# Designing a minibinder for a transketolase C-terminal domain

The target is a transketolase C-terminal domain-containing protein from Bacillota, and the sequence shown may be just one domain of it. The site combines loops bearing charged and nonpolar side chains with neighboring helices.

Target sequence: MPEHGLESRPTVLTDYSTPSYQMTKSGEKVALLALGGLYSHGEKVAKVLAENGINATLINPLFINDLDQAFLENLVENHQVIATIEDGILDGGFGQKVASFLGKDDVKILNFGAKREFNDSVPVTELYNRYHLTPELMVADILSFLK

Starting binder, 74 residues: SEEEREEALEDHIASLIFRGMIRALEGEDPEEIYRDLLENPPEEFRGYSPEGLTPEELERVTRILERFKRELAQ

The two are predicted to dock like this:
Amino acid sequence: MPEHGLESRPTVLTDYSTPSYQMTKSGEKVALLALGGLYSHGEKVAKVLAENGINATLINPLFINDLDQAFLENLVENHQVIATIEDGILDGGFGQKVASFLGKDDVKILNFGAKREFNDSVPVTELYNRYHLTPELMVADILSFLK
Amino acid sequence: SEEEREEALEDHIASLIFRGMIRALEGEDPEEIYRDLLENPPEEFRGYSPEGLTPEELERVTRILERFKRELAQ
């Protein structure tokens, strides 16, 4: 069977017909869904979580048109917080779709990304704090929702 | 419509700023970030290339990205 992954493991999938979210690090309690160009930022968030005693699951959602619903439903079984990190507008974005789909489940959803606003008068350094863009700020938010 | 175009432009500007801020946090040179964002916008916003903006829209985007560059260089 041809391999379809973006270097994903394992190399053999018995029912390879559809791409799935790529789980690049397996963990518990916290799952990080870091879109495309922000994947390296997600890795930094996972590292800071590990320094705080949390072995987070790290996921690269390889496609954004449709949700991998089965993946998300399985994810909630052992995760209390699911955080999405996206490089676009939060309103109508991937994170909100995840939150809408999982709204029936007992899990906390945090969406990190941009807000639609005029930023002509706001200093850029203030935007880091307003949007919680640093790994430390993201981790602080995530930890606040763990039991 | 004019309102739909303005909203799309605002979304584009917000996305450029956010991506630029993340790149700066990861250590990229603000000058290179500015140049890249202005001249090579992400493909999902291809309608906002420099050739696709009105002169007023281009001036607005450029002003905002120049401010972004200056603040990060401090």

The binder's first helix initially runs past target R116, F118, D87 and L38, while its third helix meets the stretch from target N119 to Y128. All structures and binding effects here are computed rather than measured. Each trial makes several swaps in the binder and is compared with the incumbent, the best design so far.

## The helix ends and their surroundings

Trial 1. What follows from E to Y at position 26 and E to D at position 71?

Prediction: The pair is predicted to be advantageous and enters the incumbent. Binder E26 hydrogen-bonds to target S40, whereas Y26 hydrogen-bonds to target H41 and rests against H41 and K44. Binder D71 keeps the bond to the target V124 backbone but loses touch with P123. The tyrosine's broad ring may outweigh this and a few losses elsewhere, though neither swap is tested alone.

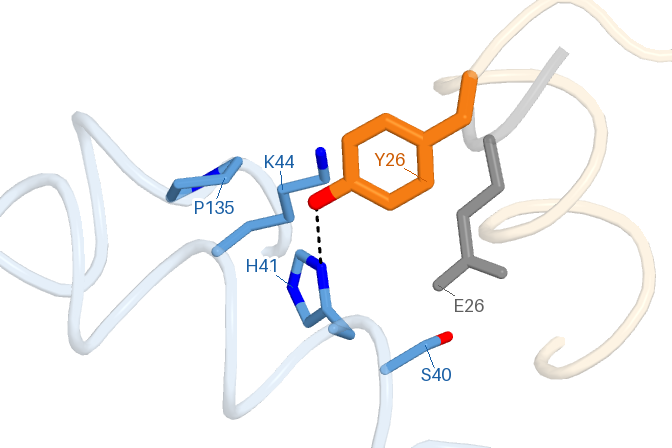
E to Y at position 26 near target S40, H41 and K44, with the old side chain gray, the new one orange and target residues blue. Only one of the repeated predictions is pictured each time, with dashes for its possible hydrogen bonds; the text counts only contacts that most of the models share.

Trial 2. How does the binder take I to T at position 22, E to Y at 44 and L to M at 72?

Prediction: This set is predicted to be severely damaging, with no reliable placement on the target. In the incumbent, binder I22 meets target L38 and H41, and binder L72 meets target V124, while binder E44 has no steady partner. Smaller, more polar threonine may cover L38 poorly.

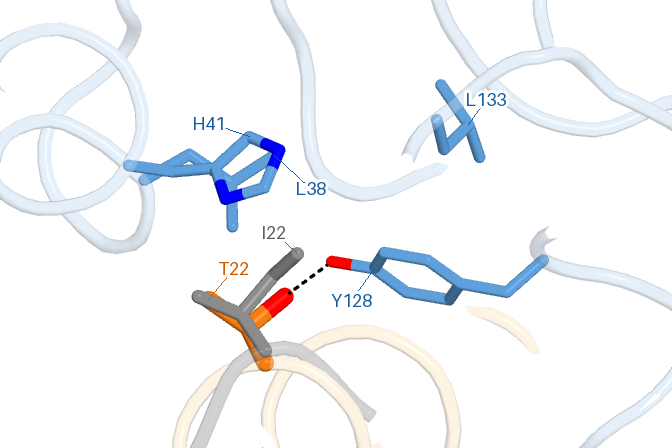
I to T at position 22, beside target L38, H41 and L133.

Trial 3. What about Y to E at position 26 with D to A at 71?

Prediction: The modelled effect is damaging. Binder E26 regains target S40 and forms a salt bridge with K44, but gives up H41. Binder A71 cannot accept a side-chain hydrogen bond from the target V124 backbone and only grazes that residue. The new charge pair apparently does not repay these losses.

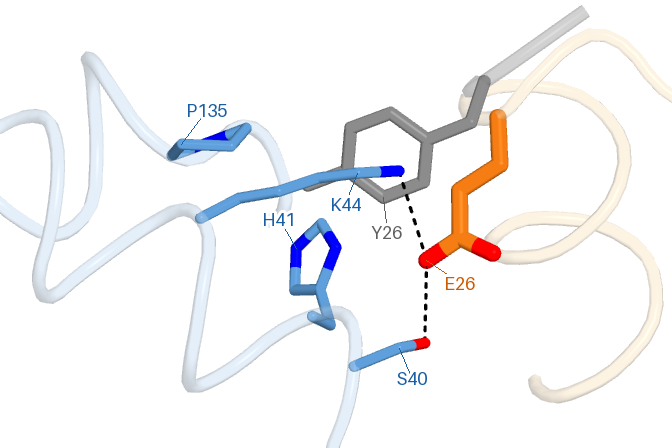
Y to E at position 26, beside target S40, H41 and K44.

Trial 4. Suppose we combine E to D at position 10, F to T at 18, A to K at 24 and Y to E at 26?

Prediction: Together they are predicted to be damaging. Binder F18 reaches target D87, G113, A114 and L133, but T18 keeps only D87. Binder E26 again exchanges target H41 for S40 and a K44 salt bridge. Binder positions 10 and 24 have little contact before or after, so lost packing at 18 and 26 is the likelier cause.

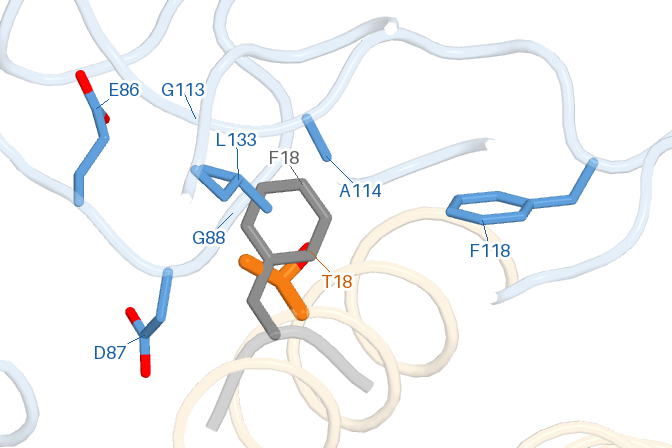
F to T at position 18, among target D87, G113, A114 and L133.

## Polar contacts and the nonpolar center

Trial 5. What comes of D to E at position 11, I to A at 17, R to D at 67 and D to F at 71?

Prediction: The combination is predicted to be heavily damaging, and its binding geometry is uncertain. The swaps disturb binder D11's salt bridge to target R116, binder I17's contact with target F118, and the bonds from binder R67 and D71 to the backbone of target D120 and V124. An acid at 67 could also repel target D120.

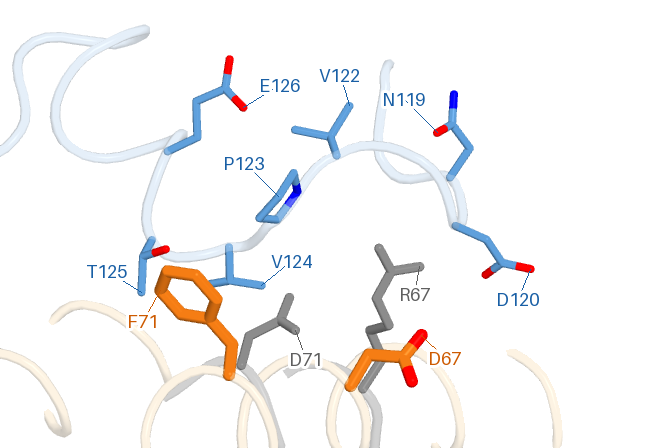
D to F at position 71 and R to D at 67, laid onto the earlier pose near target D120 and V124.

Trial 6. Do A to Q at position 24 and E to V at 44 matter?

Prediction: They are predicted to be damaging, and no dependable pose emerges. In the incumbent, binder A24 merely brushes target Y128 and binder E44 makes no lasting contact, so the contacts do not explain this result.

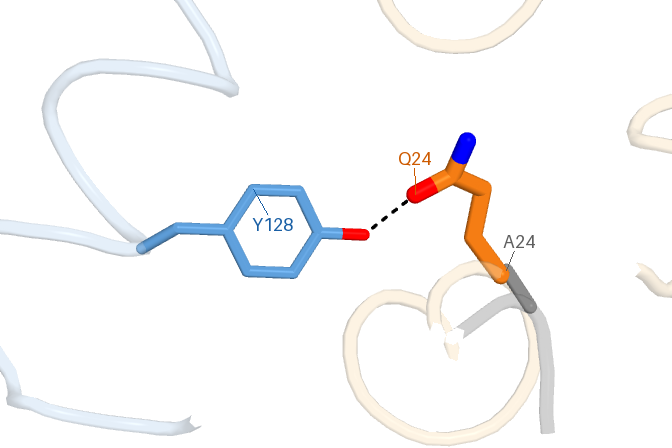
A to Q at position 24, beside target Y128.

Trial 7. What happens with D to M at position 11, M to R at 21, Y to M at 26 and R to L at 67?

Prediction: A strongly damaging effect is expected, with no trustworthy pose. Binder M21 nestles among target V124, L127, Y128 and L133, a nonpolar setting that probably suits arginine badly. The other swaps remove the groups that bond to target R116, H41 and D120, so no single cause stands out.

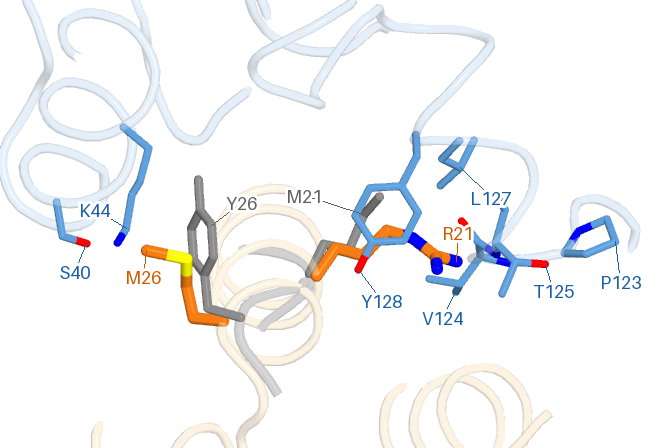
M to R at position 21 and Y to M at 26, laid onto the earlier pose near target K44, V124, L127 and Y128.

Trial 8. How do D to E at position 11 and F to N at 18 fare?

Prediction: These swaps are predicted to be very damaging, leaving the binder's placement unresolved. Binder E11 keeps its charge but is longer, which may upset the pairing with target R116. Binder N18 puts a polar amide where phenylalanine covers target A114 and L133.

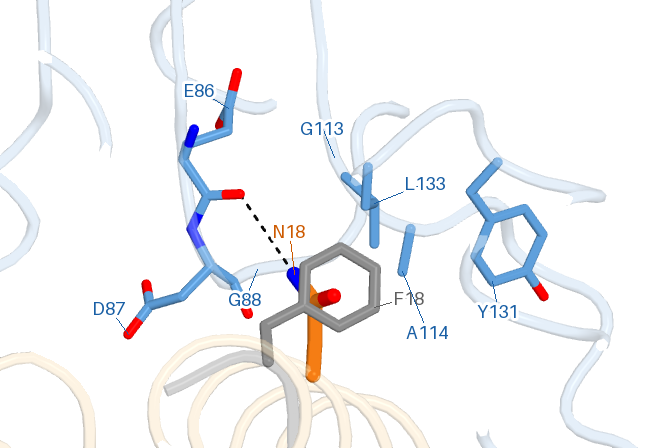
F to N at position 18, among target D87, A114 and L133.

Trial 9. What results from I to L at position 17 and F to V at 18?

Prediction: The change is predicted to be advantageous, and the incumbent takes both swaps. Binder position 17 switches its contact from target F118 to V124. Binder V18 keeps target D87 and L133 while losing G113 and A114, and binder R67 gains a bond to the target V122 backbone. Position 18 evidently can do without a ring. Valine resembles threonine in shape, so nonpolar character may matter more than bulk, although the accompanying swaps differ.

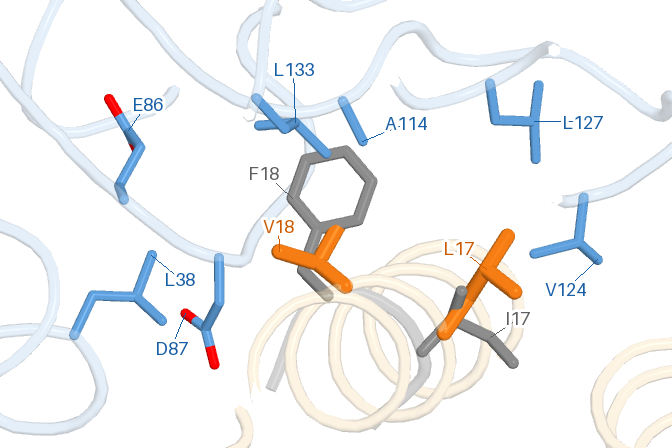
F to V at position 18 and I to L at 17, near target D87, V124 and L133.

## The charged loops and adjoining patches

Trial 10. What is the effect of E to D at position 7, A to G at 14, Y to F at 34 and T to S at 62?

Prediction: The four are predicted to be advantageous and are carried forward. Binder position 7 goes from grazing target R116 to a backbone hydrogen bond with it. Binder G14 only brushes target I89, which alanine packs against. Binder S15 gains a bond to the target D87 backbone, and binder V18 gains target G88 and A114. Removing a methyl group at 14 may let the helix settle closer. Binder positions 34 and 62 make no steady contact.

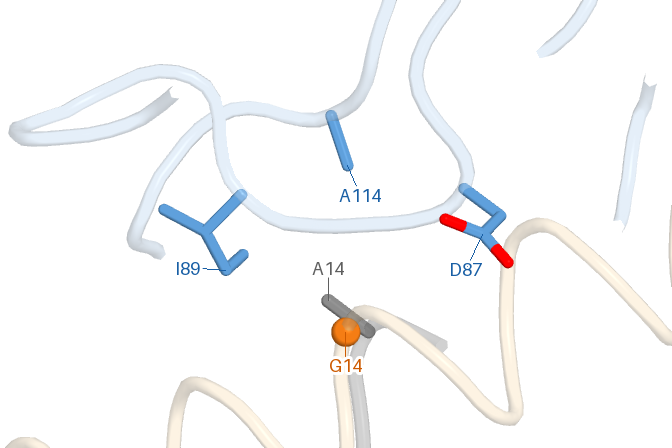
A to G at position 14, near target D87, I89 and A114.

Trial 11. Where do E to R at position 10, L to M at 17 and E to S at 44 lead?

Prediction: The computed outcome is severely damaging. Binder E10 forms a salt bridge with target R116, whereas R10 shares that residue's charge and touches only target F118. Binder position 17 leaves target V124 and L127 for F118. Binder S44 removes an acid near target D87, but any relief seems too small to compensate.

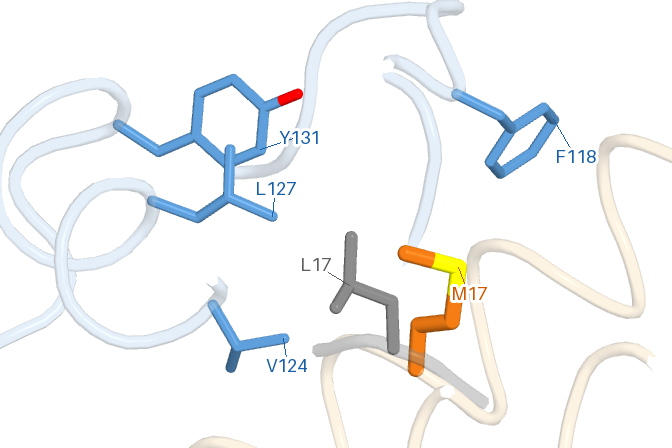
L to M at position 17, among target F118, V124 and L127.

Trial 12. Consider I to L at position 22, F to W at 68 and L to I at 72: what happens?

Prediction: This trio is predicted to be damaging. Binder L22 still meets target L38 and H41, and binder W68 still meets target V124. Binder I72 keeps V124 but loses target Y128. That loss, or subtler differences in shape, may be responsible.

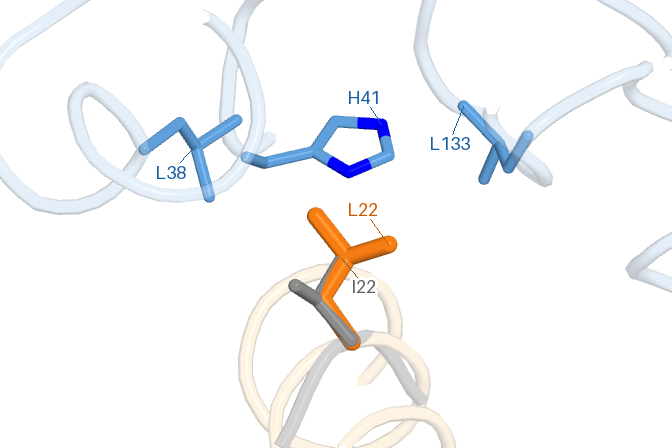
I to L at position 22, beside target L38, H41 and L133.

Trial 13. What do M to F at position 21, L to Y at 25 and D to W at 71 do?

Prediction: They are predicted to be highly damaging, and the binder cannot be placed with confidence. Rigid rings may crowd the spaces where binder M21 meets target V124, L127, Y128 and L133, and binder L25 meets target Y128 and T134. Tryptophan also lacks the carboxylate that binder D71 offers the target V124 backbone.

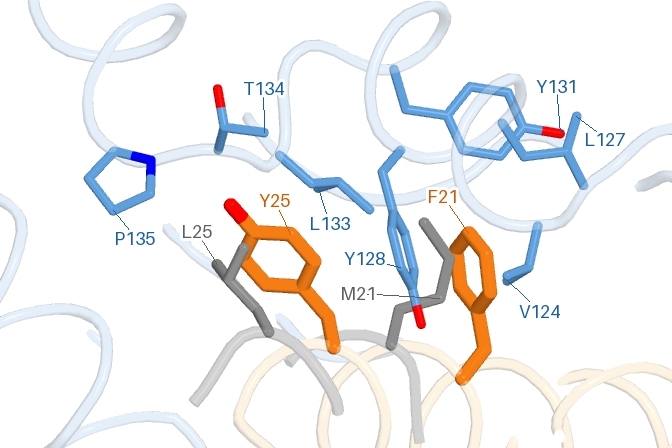
M to F at position 21 and L to Y at 25, near target L127, Y128, L133 and T134.

Trial 14. How does E to R at position 6 combine with I to L at 22?

Prediction: The pairing is predicted to be strongly damaging. Binder position 6 has no steady contact either way, and binder L22 adds target L133 to L38 and H41. However, binder V18 loses target G88, and binder D71 loses target P123. Leucine at 22 also appears in trial 12, suggesting that it seats the helix less well, though the charge reversal could contribute.

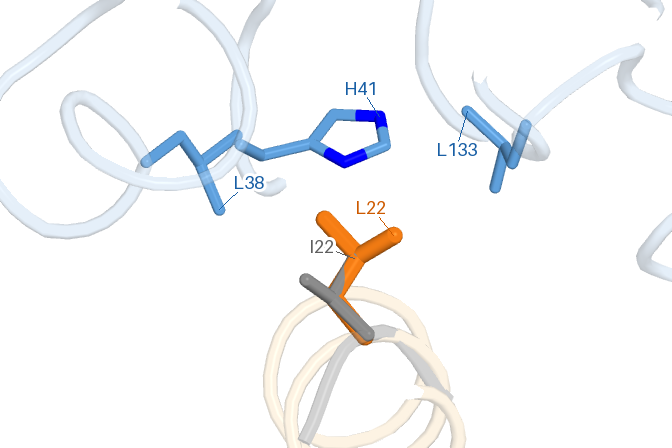
I to L at position 22, with target L38, H41 and L133.

Trial 15. What follows D to E at position 7, L to A at 17 and D to L at 71?

Prediction: Their expected effect is heavily damaging. Binder position 7 loses its backbone bond with target R116, and short binder A17 touches target F118 instead of V124 and L127. Binder L71 moves to target D120 and S121, forfeiting the V124 backbone bond. Binder E10 also loses target R116 and F118, so the fit seems to loosen along both helices.

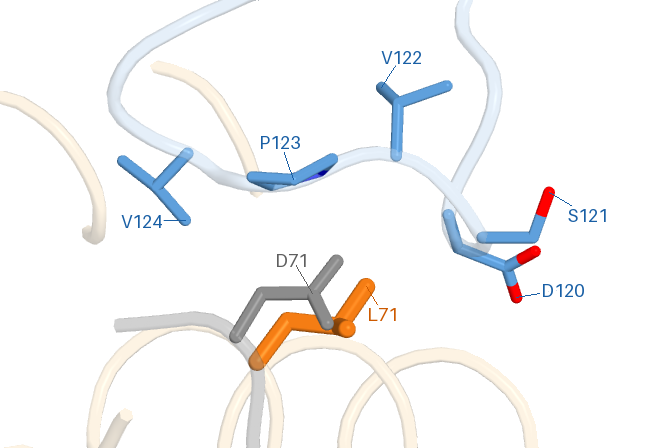
D to L at position 71, along target D120 to V124.

Trial 16. What about E to K at position 10 and S to T at 15?

Prediction: The two are predicted to be damaging. Binder K10 lies against target R116, E117 and F118, but cannot keep the R116 salt bridge. Binder T15 loses serine's bond to the target D87 backbone, perhaps because its extra methyl group obstructs a close approach.

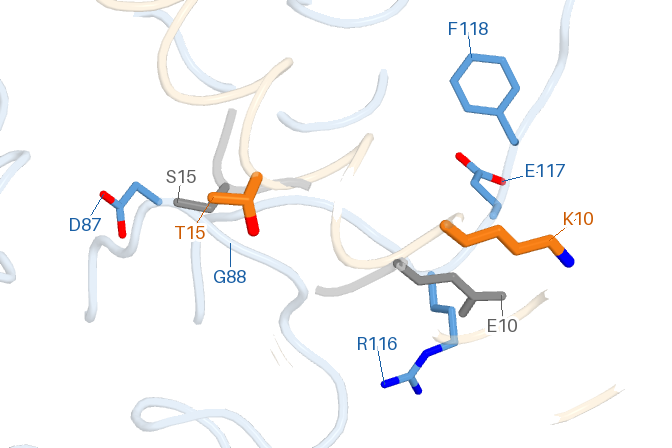
E to K at position 10 and S to T at 15, near target D87, G88, R116 and F118.

## The first helix and the binder's loop

Trial 17. How does the design respond to L to P at position 25 and R to A at 46?

Prediction: The response is predicted to be severely damaging. Binder P25 barely reaches target Y128 and loses T134, while binder position 46 has no steady contact either way. The binder shifts, and its E10 and L17 lose target R116, F118 and V124. Proline cannot donate a helical backbone hydrogen bond, so it may distort the helix.

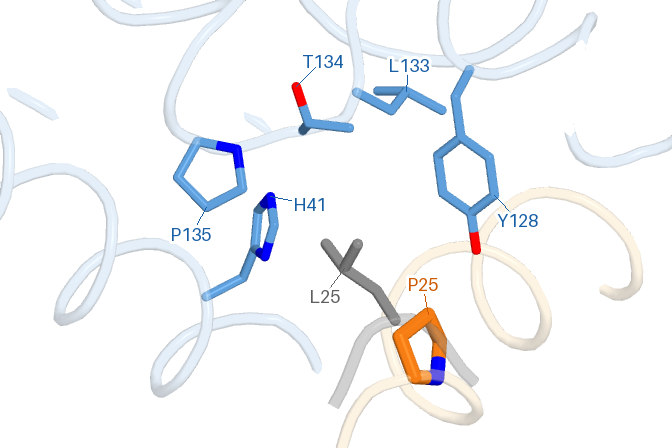
L to P at position 25, near target Y128, L133 and T134.

Trial 18. Do E to P at position 2, H to F at 12 and G to S at 47 matter?

Prediction: The set is predicted to be advantageous and joins the incumbent. None of these binder positions steadily touches the target before or after, so contacts offer no explanation. An effect on the binder's own fold is possible.

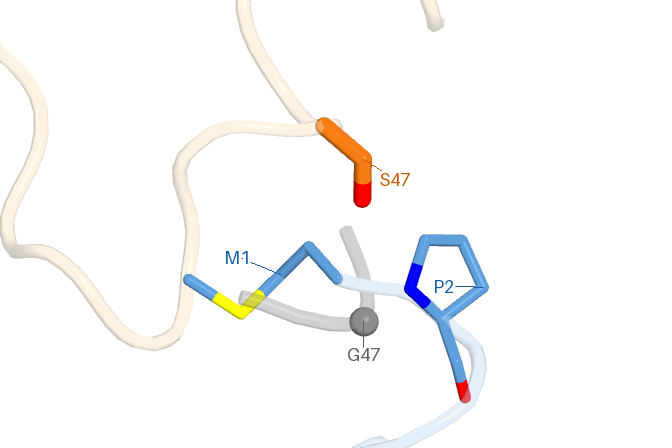
G to S at position 47, with the earlier binder laid onto the new pose and target M1 and P2 drawn.

Trial 19. What comes of R to Y at position 19, I to A at 22, L to V at 25 and F to A at 45?

Prediction: The swaps are predicted to be very damaging, with no convincing pose. Tyrosine cannot replace binder R19's salt bridge to target D87. Smaller side chains at 22 and 25 probably leave gaps against target L38, H41, Y128 and T134. Binder F45 has no steady target contact but may support the fold.

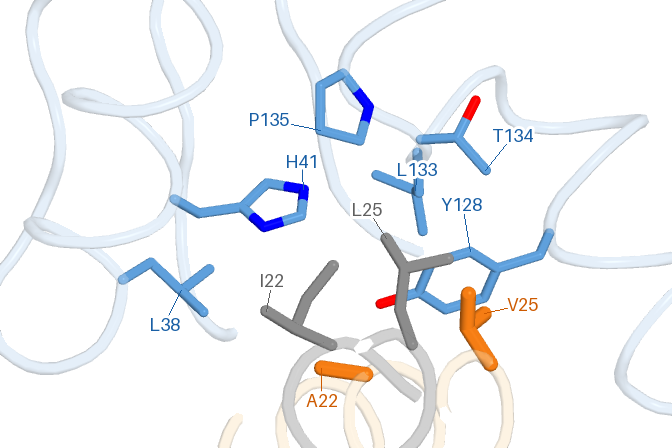
L to V at position 25 and I to A at 22, near target L38, H41, Y128 and T134.

## What this target wants from a binder

The best design comes from trial 18 and also carries the swaps of trials 1, 9 and 10. It is predicted to be far better than the start, with a confidently modelled interface.

Final binder: SPEEREDALEDFIGSLLVRGMIRALYGEDPEEIFRDLLENPPEEFRSYSPEGLTPEELERVSRILERFKRDLAQ

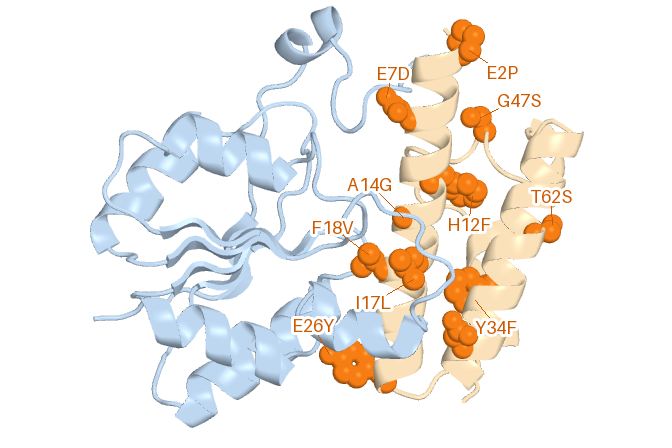
The final complex, with the target pale blue, the binder pale orange and side chains that differ from the start as orange spheres.

The predictions favor a nonpolar center of moderately sized side chains. Binder L17 and M21 cover target V124 and L127, with M21 also reaching Y128 and L133. Binder V18 fits target G88 and A114, I22 meets target L38 and H41, and L25 meets target Y128 and T134. Binder F68 and L72 add packing on target V124.

Around this center, they favor matched polar partners: acidic binder E10 and D11 for target R116, and basic binder R19 and R67 for target D87 and D120. Short binder S15 and D71 bond to the backbone of target D87 and V124. Binder Y26 supplies a ring and a hydrogen bond at target H41, and G14 may allow a close approach.

The predictions argue against positive charge at binder position 10, polar or charged residues at 18, 21 and 22, leucine at 22, rings at 21 and 25, proline at 25, and losing the acid at 71. Because every trial combines swaps, these preferences for individual positions remain inferences.